The target is a transcriptional regulator, or possibly one domain of it. Its binding site consists of one face of a helix and the loops that precede it.

Target sequence: MPEISRFLGIIITMYYNDHPPPHFHVRYNQQKAIIDIETLSILEGKLSSRVLALVLEWANLHTAELMDNWEKARLNSPLEKIEPLE

Starting minibinder, 91 residues: SLRAQVERALREAESDVKTMKRIVREKGITDPDLLGALAAFDGWLGYMQNFFREIMATPDDRQKNLAALLTIARIQIGLHKKHIARLRAVQ

Binder helices 2 and 3 lie against the site, which runs roughly from target D36 to N60. All mutations are in the binder. Every structure, and every gain, loss or lack of change in binding, is a computational estimate rather than a measurement. Each candidate is built on and compared with the baseline, the best design up to that point.

## Candidate 1: I72→V

Binder I72, in helix 3, packs against target L52, A53 and L56. The valine variant is predicted to bind less tightly than the baseline. V72 still meets target A53 and L56 but loses L52, suggesting that the shorter side chain underfills this hydrophobic patch.

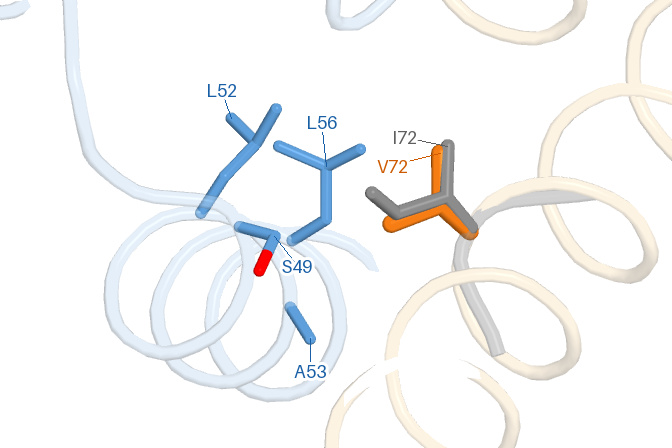
I72→V, with the old side chain in gray, the new one in orange and target S49, L52, A53 and L56 in blue. In every panel, a dashed line is a polar contact in that particular model; some don't hold up in repeat predictions, and the text doesn't count them.

## Candidate 2: I75→N

Binder I75, a turn further along helix 3, rests on target L56, E57 and N60. Overall, the asparagine variant is expected to bind far more weakly. No reliable bound structure emerges, but a polar amide is probably a poor partner for target L56.

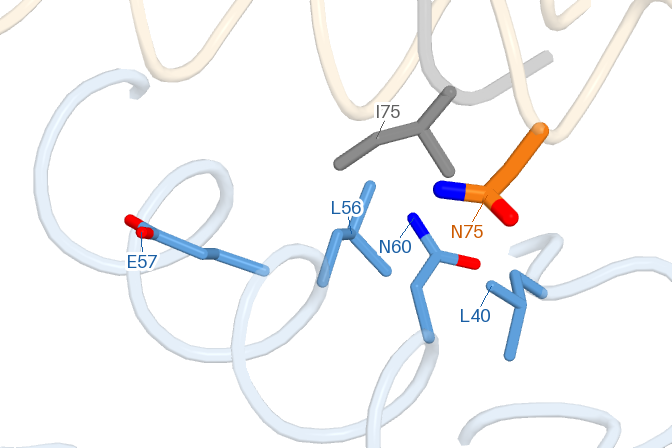
I75→N beside target L40, L56, E57 and N60.

## Candidate 3: L79→K

Binder L79, in helix 3, covers target loop residues T39 and L40. With lysine here, predicted binding is sharply down. The variant cannot be placed on the target with confidence. One likely cost is bringing a charge against nonpolar target L40.

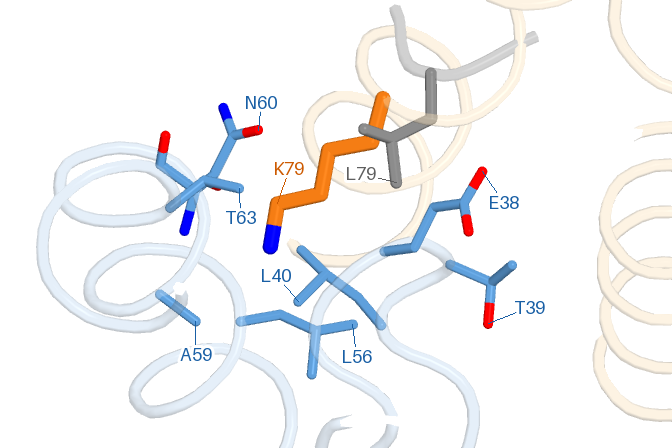
L79→K laid onto the earlier design's pose, near target T39, L40 and N60.

## Candidate 4: I75→S

Serine replaces the binder isoleucine that contacts target L56, E57 and N60. When it enters the baseline, modelled binding declines steeply. The binding geometry is uncertain, though a small polar residue presumably leaves target L56 poorly covered.

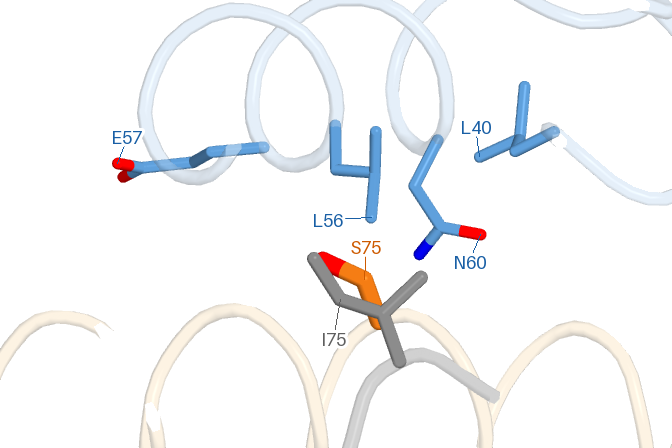
I75→S with target L40, L56, E57 and N60.

## Candidate 5: F51→M

Binder F51, in helix 2, lies against target S49 at the start of the target helix. The computed effect of methionine on binding is strongly positive. M51 keeps that contact, while binder K64 now sits near the like charge of target R50. These contacts do not explain the gain, although a flexible chain may fit better than a rigid ring. F51→M joins the baseline.

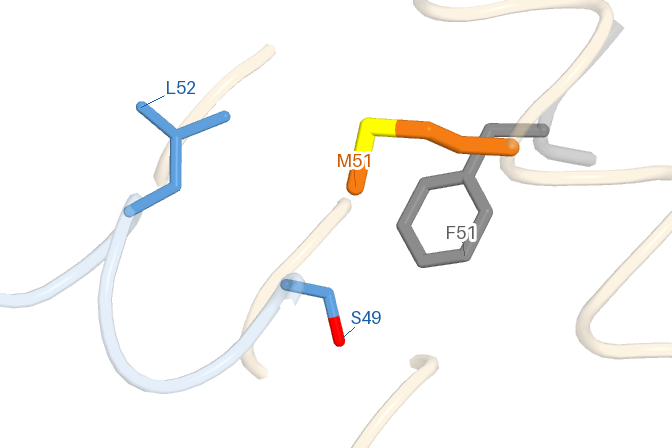
F51→M beside target S49 and L52.

## Candidate 6: I75→N

Asparagine again replaces binder I75, which touches target L56, E57 and N60, this time with binder M51 present. The variant is predicted to bind much less tightly than the baseline. It again lacks a dependable pose, so the change in helix 2 apparently cannot offset the loss of this isoleucine.

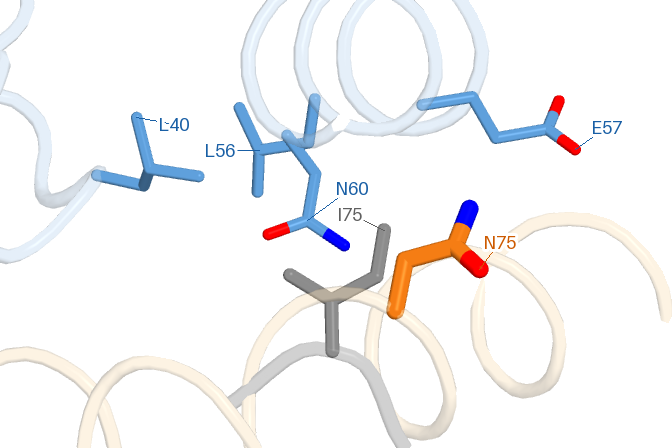
I75→N laid onto the earlier design's pose, near target L56, E57 and N60.

## Candidate 7: L79→Q

Glutamine replaces the binder leucine over target T39 and L40. All told, this variant is expected to bind more weakly. Q79 retains target L40 and forms a hydrogen bond to target N60, but loses target T39. The new bond seems not to repay the lost nonpolar packing.

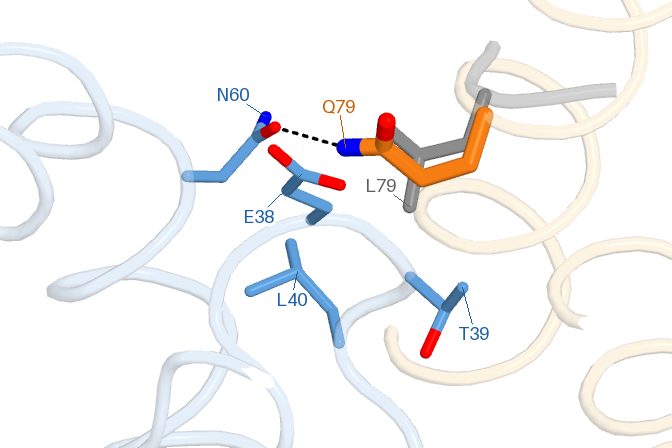
L79→Q with target E38, T39, L40 and N60.

## Candidate 8: I72→L

Binder I72, seated on target L52, A53 and L56, becomes its isomer leucine. Predicted binding is far down against the baseline. L72 touches the same residues, while binder T71 loses contact with target E57. Since size is unchanged, the different branching may disturb how helix 3 sits.

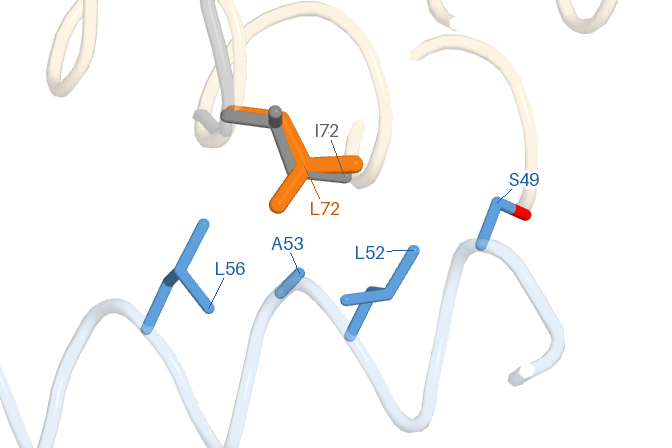
I72→L against target S49, L52, A53 and L56.

## Candidate 9: K64→E

Binder K64, in helix 3, touches target R50, although both are positively charged. When glutamate is introduced, modelled binding holds steady. E64 forms a salt bridge with target R50, but binder A68 loses its contact with that arginine, and the changes may cancel. The baseline keeps K64.

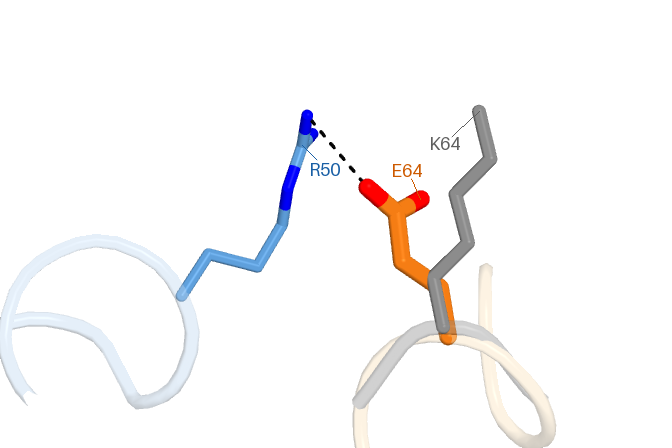
K64→E beside target R50.

## Candidate 10: A68→V

Binder A68, in helix 3, sits against target S49 and R50. The computed effect of valine on binding is strongly negative. V68 retains only target S49. Binder K64 and T71 stop packing against target R50 and A53, respectively, and binder N65 loses its hydrogen bond to target S49. The added bulk probably wedges the helices apart.

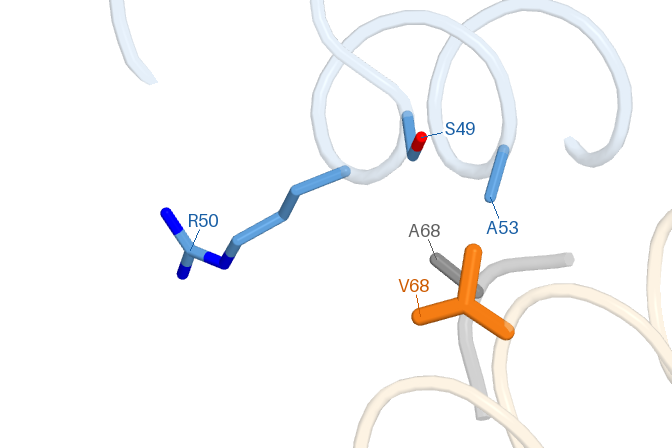
A68→V with target S49, R50 and A53.

## Candidate 11: I72→W

Tryptophan replaces binder I72 on the patch formed by target L52, A53 and L56. This variant is predicted to bind far less tightly than the baseline. Its placement is unresolved, plausibly because the large indole ring does not fit between the helices.

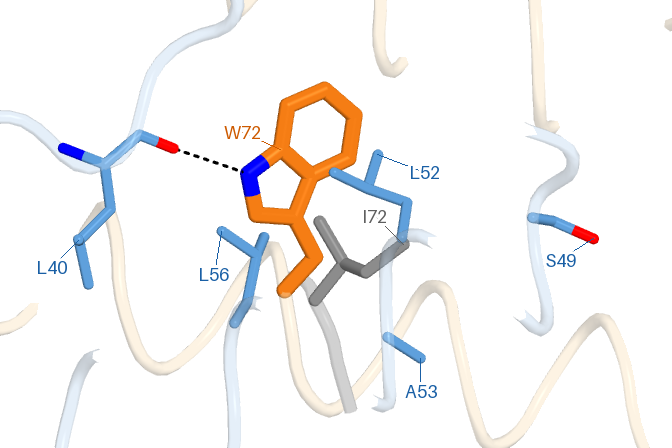
I72→W near target L40, L52, A53 and L56.

## Candidate 12: I75→T

Binder I75, against target L56, E57 and N60, becomes threonine, which is also β-branched. Overall, the variant is expected to bind much more weakly, and it yields no trustworthy pose. Together with asparagine and serine, this suggests that the position needs nonpolar bulk and that branching alone is insufficient.

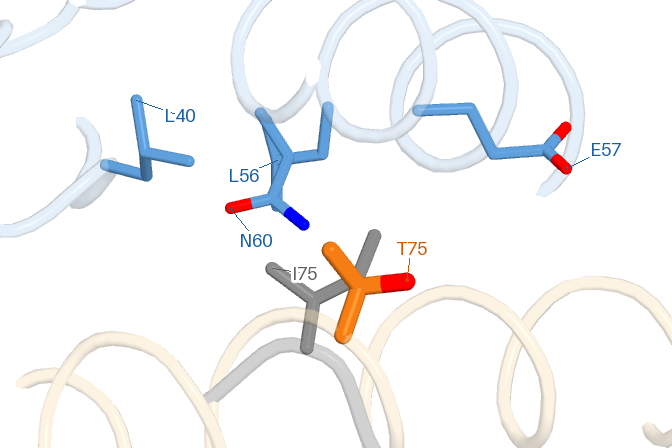
I75→T laid onto the earlier design's pose, near target L56, E57 and N60.

## Candidate 13: L79→K

Lysine again replaces binder L79 over target T39 and L40, now with binder M51 present. Predicted binding is sharply down against the baseline. K79 keeps those contacts and donates a hydrogen bond to the backbone of target E38. Binder W44 gains packing with target L40 and L56 and a hydrogen bond to the target L40 backbone, while binder T71 loses target E57. The cost of partly burying a charge may outweigh the additions.

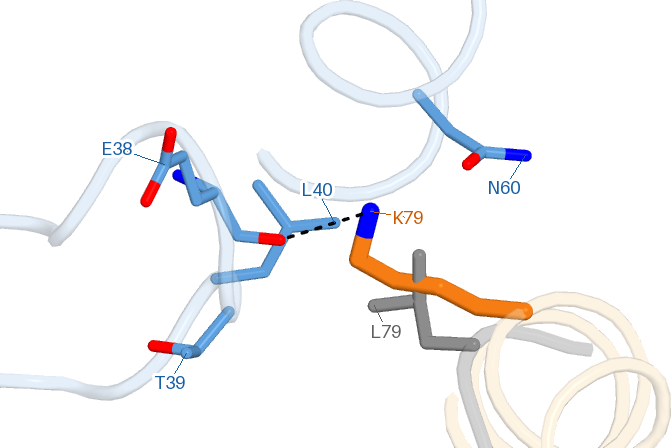
L79→K with target E38, T39, L40 and N60.

## Candidate 14: W44→M

Binder W44, in helix 2, contacts target S41, I42 and L52. When methionine takes its place, modelled binding improves. M44 keeps target S41 and I42, while binder Y47 takes over target L52 and hydrogen bonds to the backbone of target L47. The backbone of binder A40 also gains a hydrogen bond to target S41. Removing the bulky ring may let helix 2 settle against the target loop. W44→M joins F51→M in the baseline.

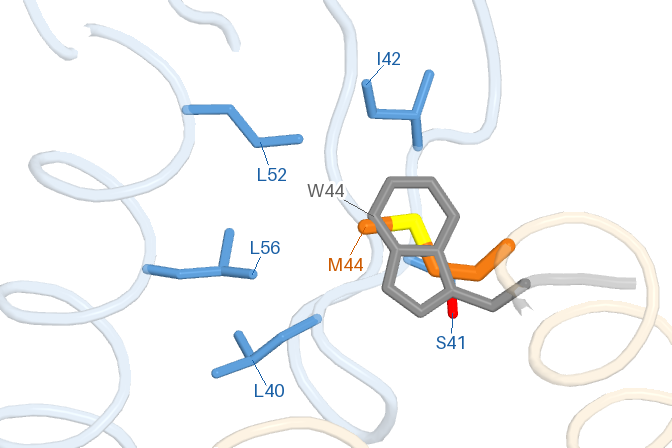
W44→M beside target S41, I42 and L52.

## Candidate 15: N65→S

Binder N65, in helix 3, forms a hydrogen bond to target S49. The serine variant is predicted to bind about as tightly as the baseline. S65 bonds to the same residue through its backbone, so the amide side chain appears dispensable. The mutation is not carried forward.

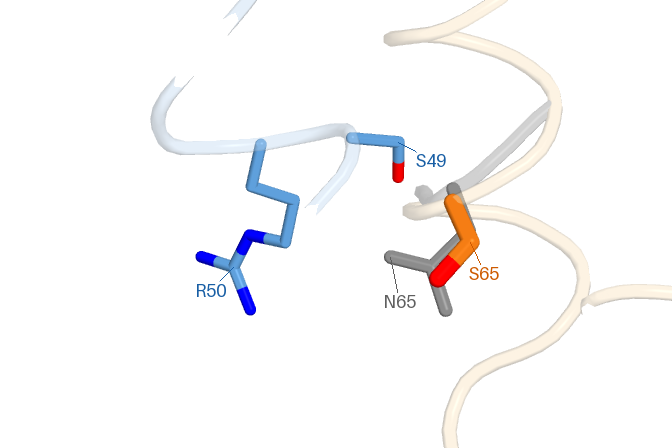
N65→S near target S49 and R50.

## Candidate 16: L79→F

Phenylalanine replaces the binder leucine covering target T39 and L40. All told, the variant is expected to bind much as before. F79 keeps that packing and reaches target E38. Binder Q76 gains a hydrogen bond to target S41, while binder R86 loses its salt bridge to target E38. The position seems to tolerate a larger residue that stays hydrophobic. The baseline retains L79.

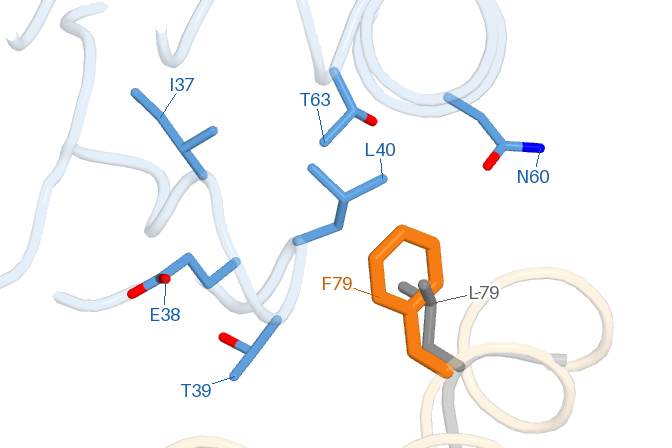
L79→F with target E38, T39, L40 and N60.

## Candidate 17: I55→V

Binder I55, in helix 2, only grazes target S49. With valine, predicted binding is essentially flat. V55 makes no persistent target contact, consistent with a peripheral position that contributes little. The baseline is unchanged.

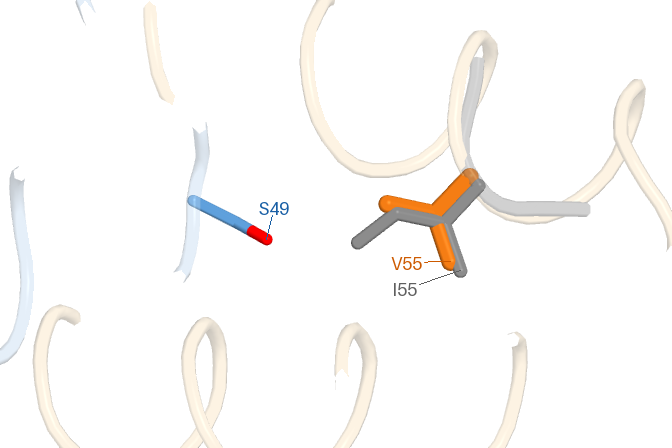
I55→V near target S49.

## Candidate 18: F41→N

Binder F41, in helix 2, leans on target T39. When asparagine is introduced, modelled binding stays about level. N41 still touches target T39, binder L79 loses it, and binder H83 gains target E38 and T39. The aromatic ring appears unnecessary, perhaps because neighbors compensate. F41 remains in the baseline.

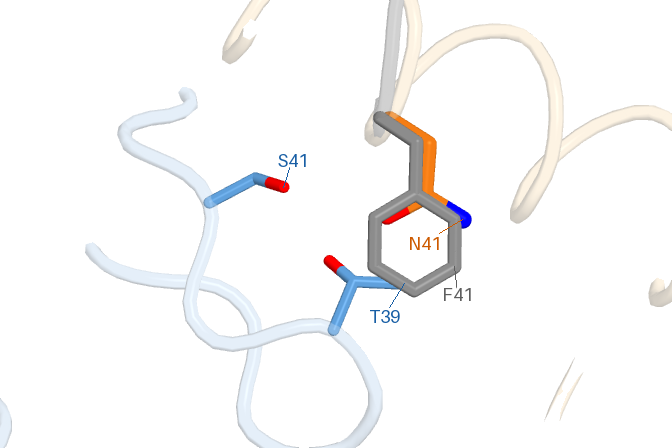
F41→N beside target T39 and S41.

## Candidate 19: A40→E

Binder A40, in helix 2, touches target T39, and its backbone hydrogen bonds to target S41. The computed effect of glutamate on binding is neutral. E40 keeps these contacts, adds packing with target D36 and L43, and hydrogen bonds to target T39. Repulsion from the negative charge of target D36 may offset the additions. The mutation is not retained.

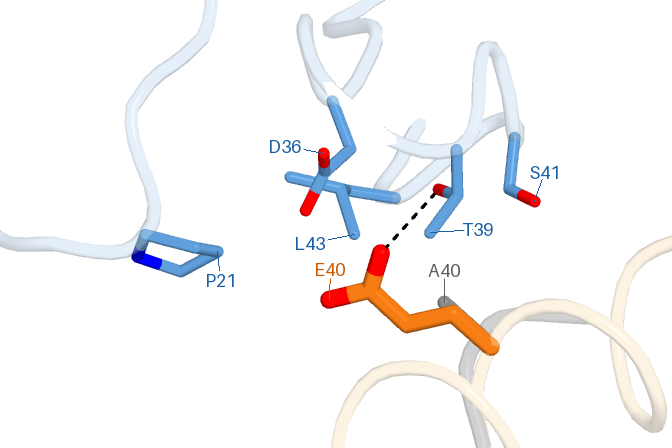
A40→E with target D36, T39, S41 and L43.

## What the predictions favor

The best design carries W44→M + F51→M and is predicted to bind far more strongly than the starting design, with a confidently modelled interface.

Final sequence: SLRAQVERALREAESDVKTMKRIVREKGITDPDLLGALAAFDGMLGYMQNMFREIMATPDDRQKNLAALLTIARIQIGLHKKHIARLRAVQ

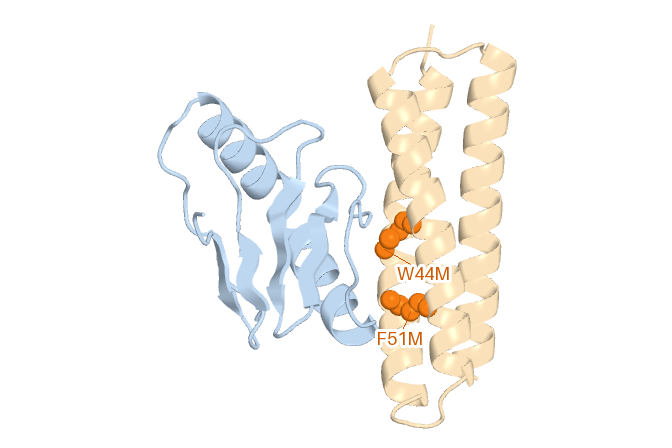
The final complex, with the target in pale blue, the binder in pale orange and binder M44 and M51 as orange spheres.

The predictions favor a closely fitted hydrophobic stripe on binder helix 3. They prefer a small alanine at 68, against target S49 and R50, and isoleucines at 72 and 75, over target L52, A53 and L56. At binder position 79, either leucine or phenylalanine suits target T39 and L40. Alongside this stripe, binder Q76 hydrogen bonds to the target loop backbone, though its contribution is untested.

On binder helix 2, methionine is favored over the original aromatic residues at 44 and especially 51, with Y47 packing against target I42, K46 and L52. Binder E54, D61 and R86 form salt bridges with target K46, R50 and E38, respectively, but no candidate isolates their value. Binder positions 40, 41, 55, 64 and 65 each tolerate the one substitution tried.

The predictions disfavor extra bulk at binder position 68, a change of size or branching at 72, smaller polar residues at 75, and polar or positively charged residues at 79, even when these add hydrogen bonds.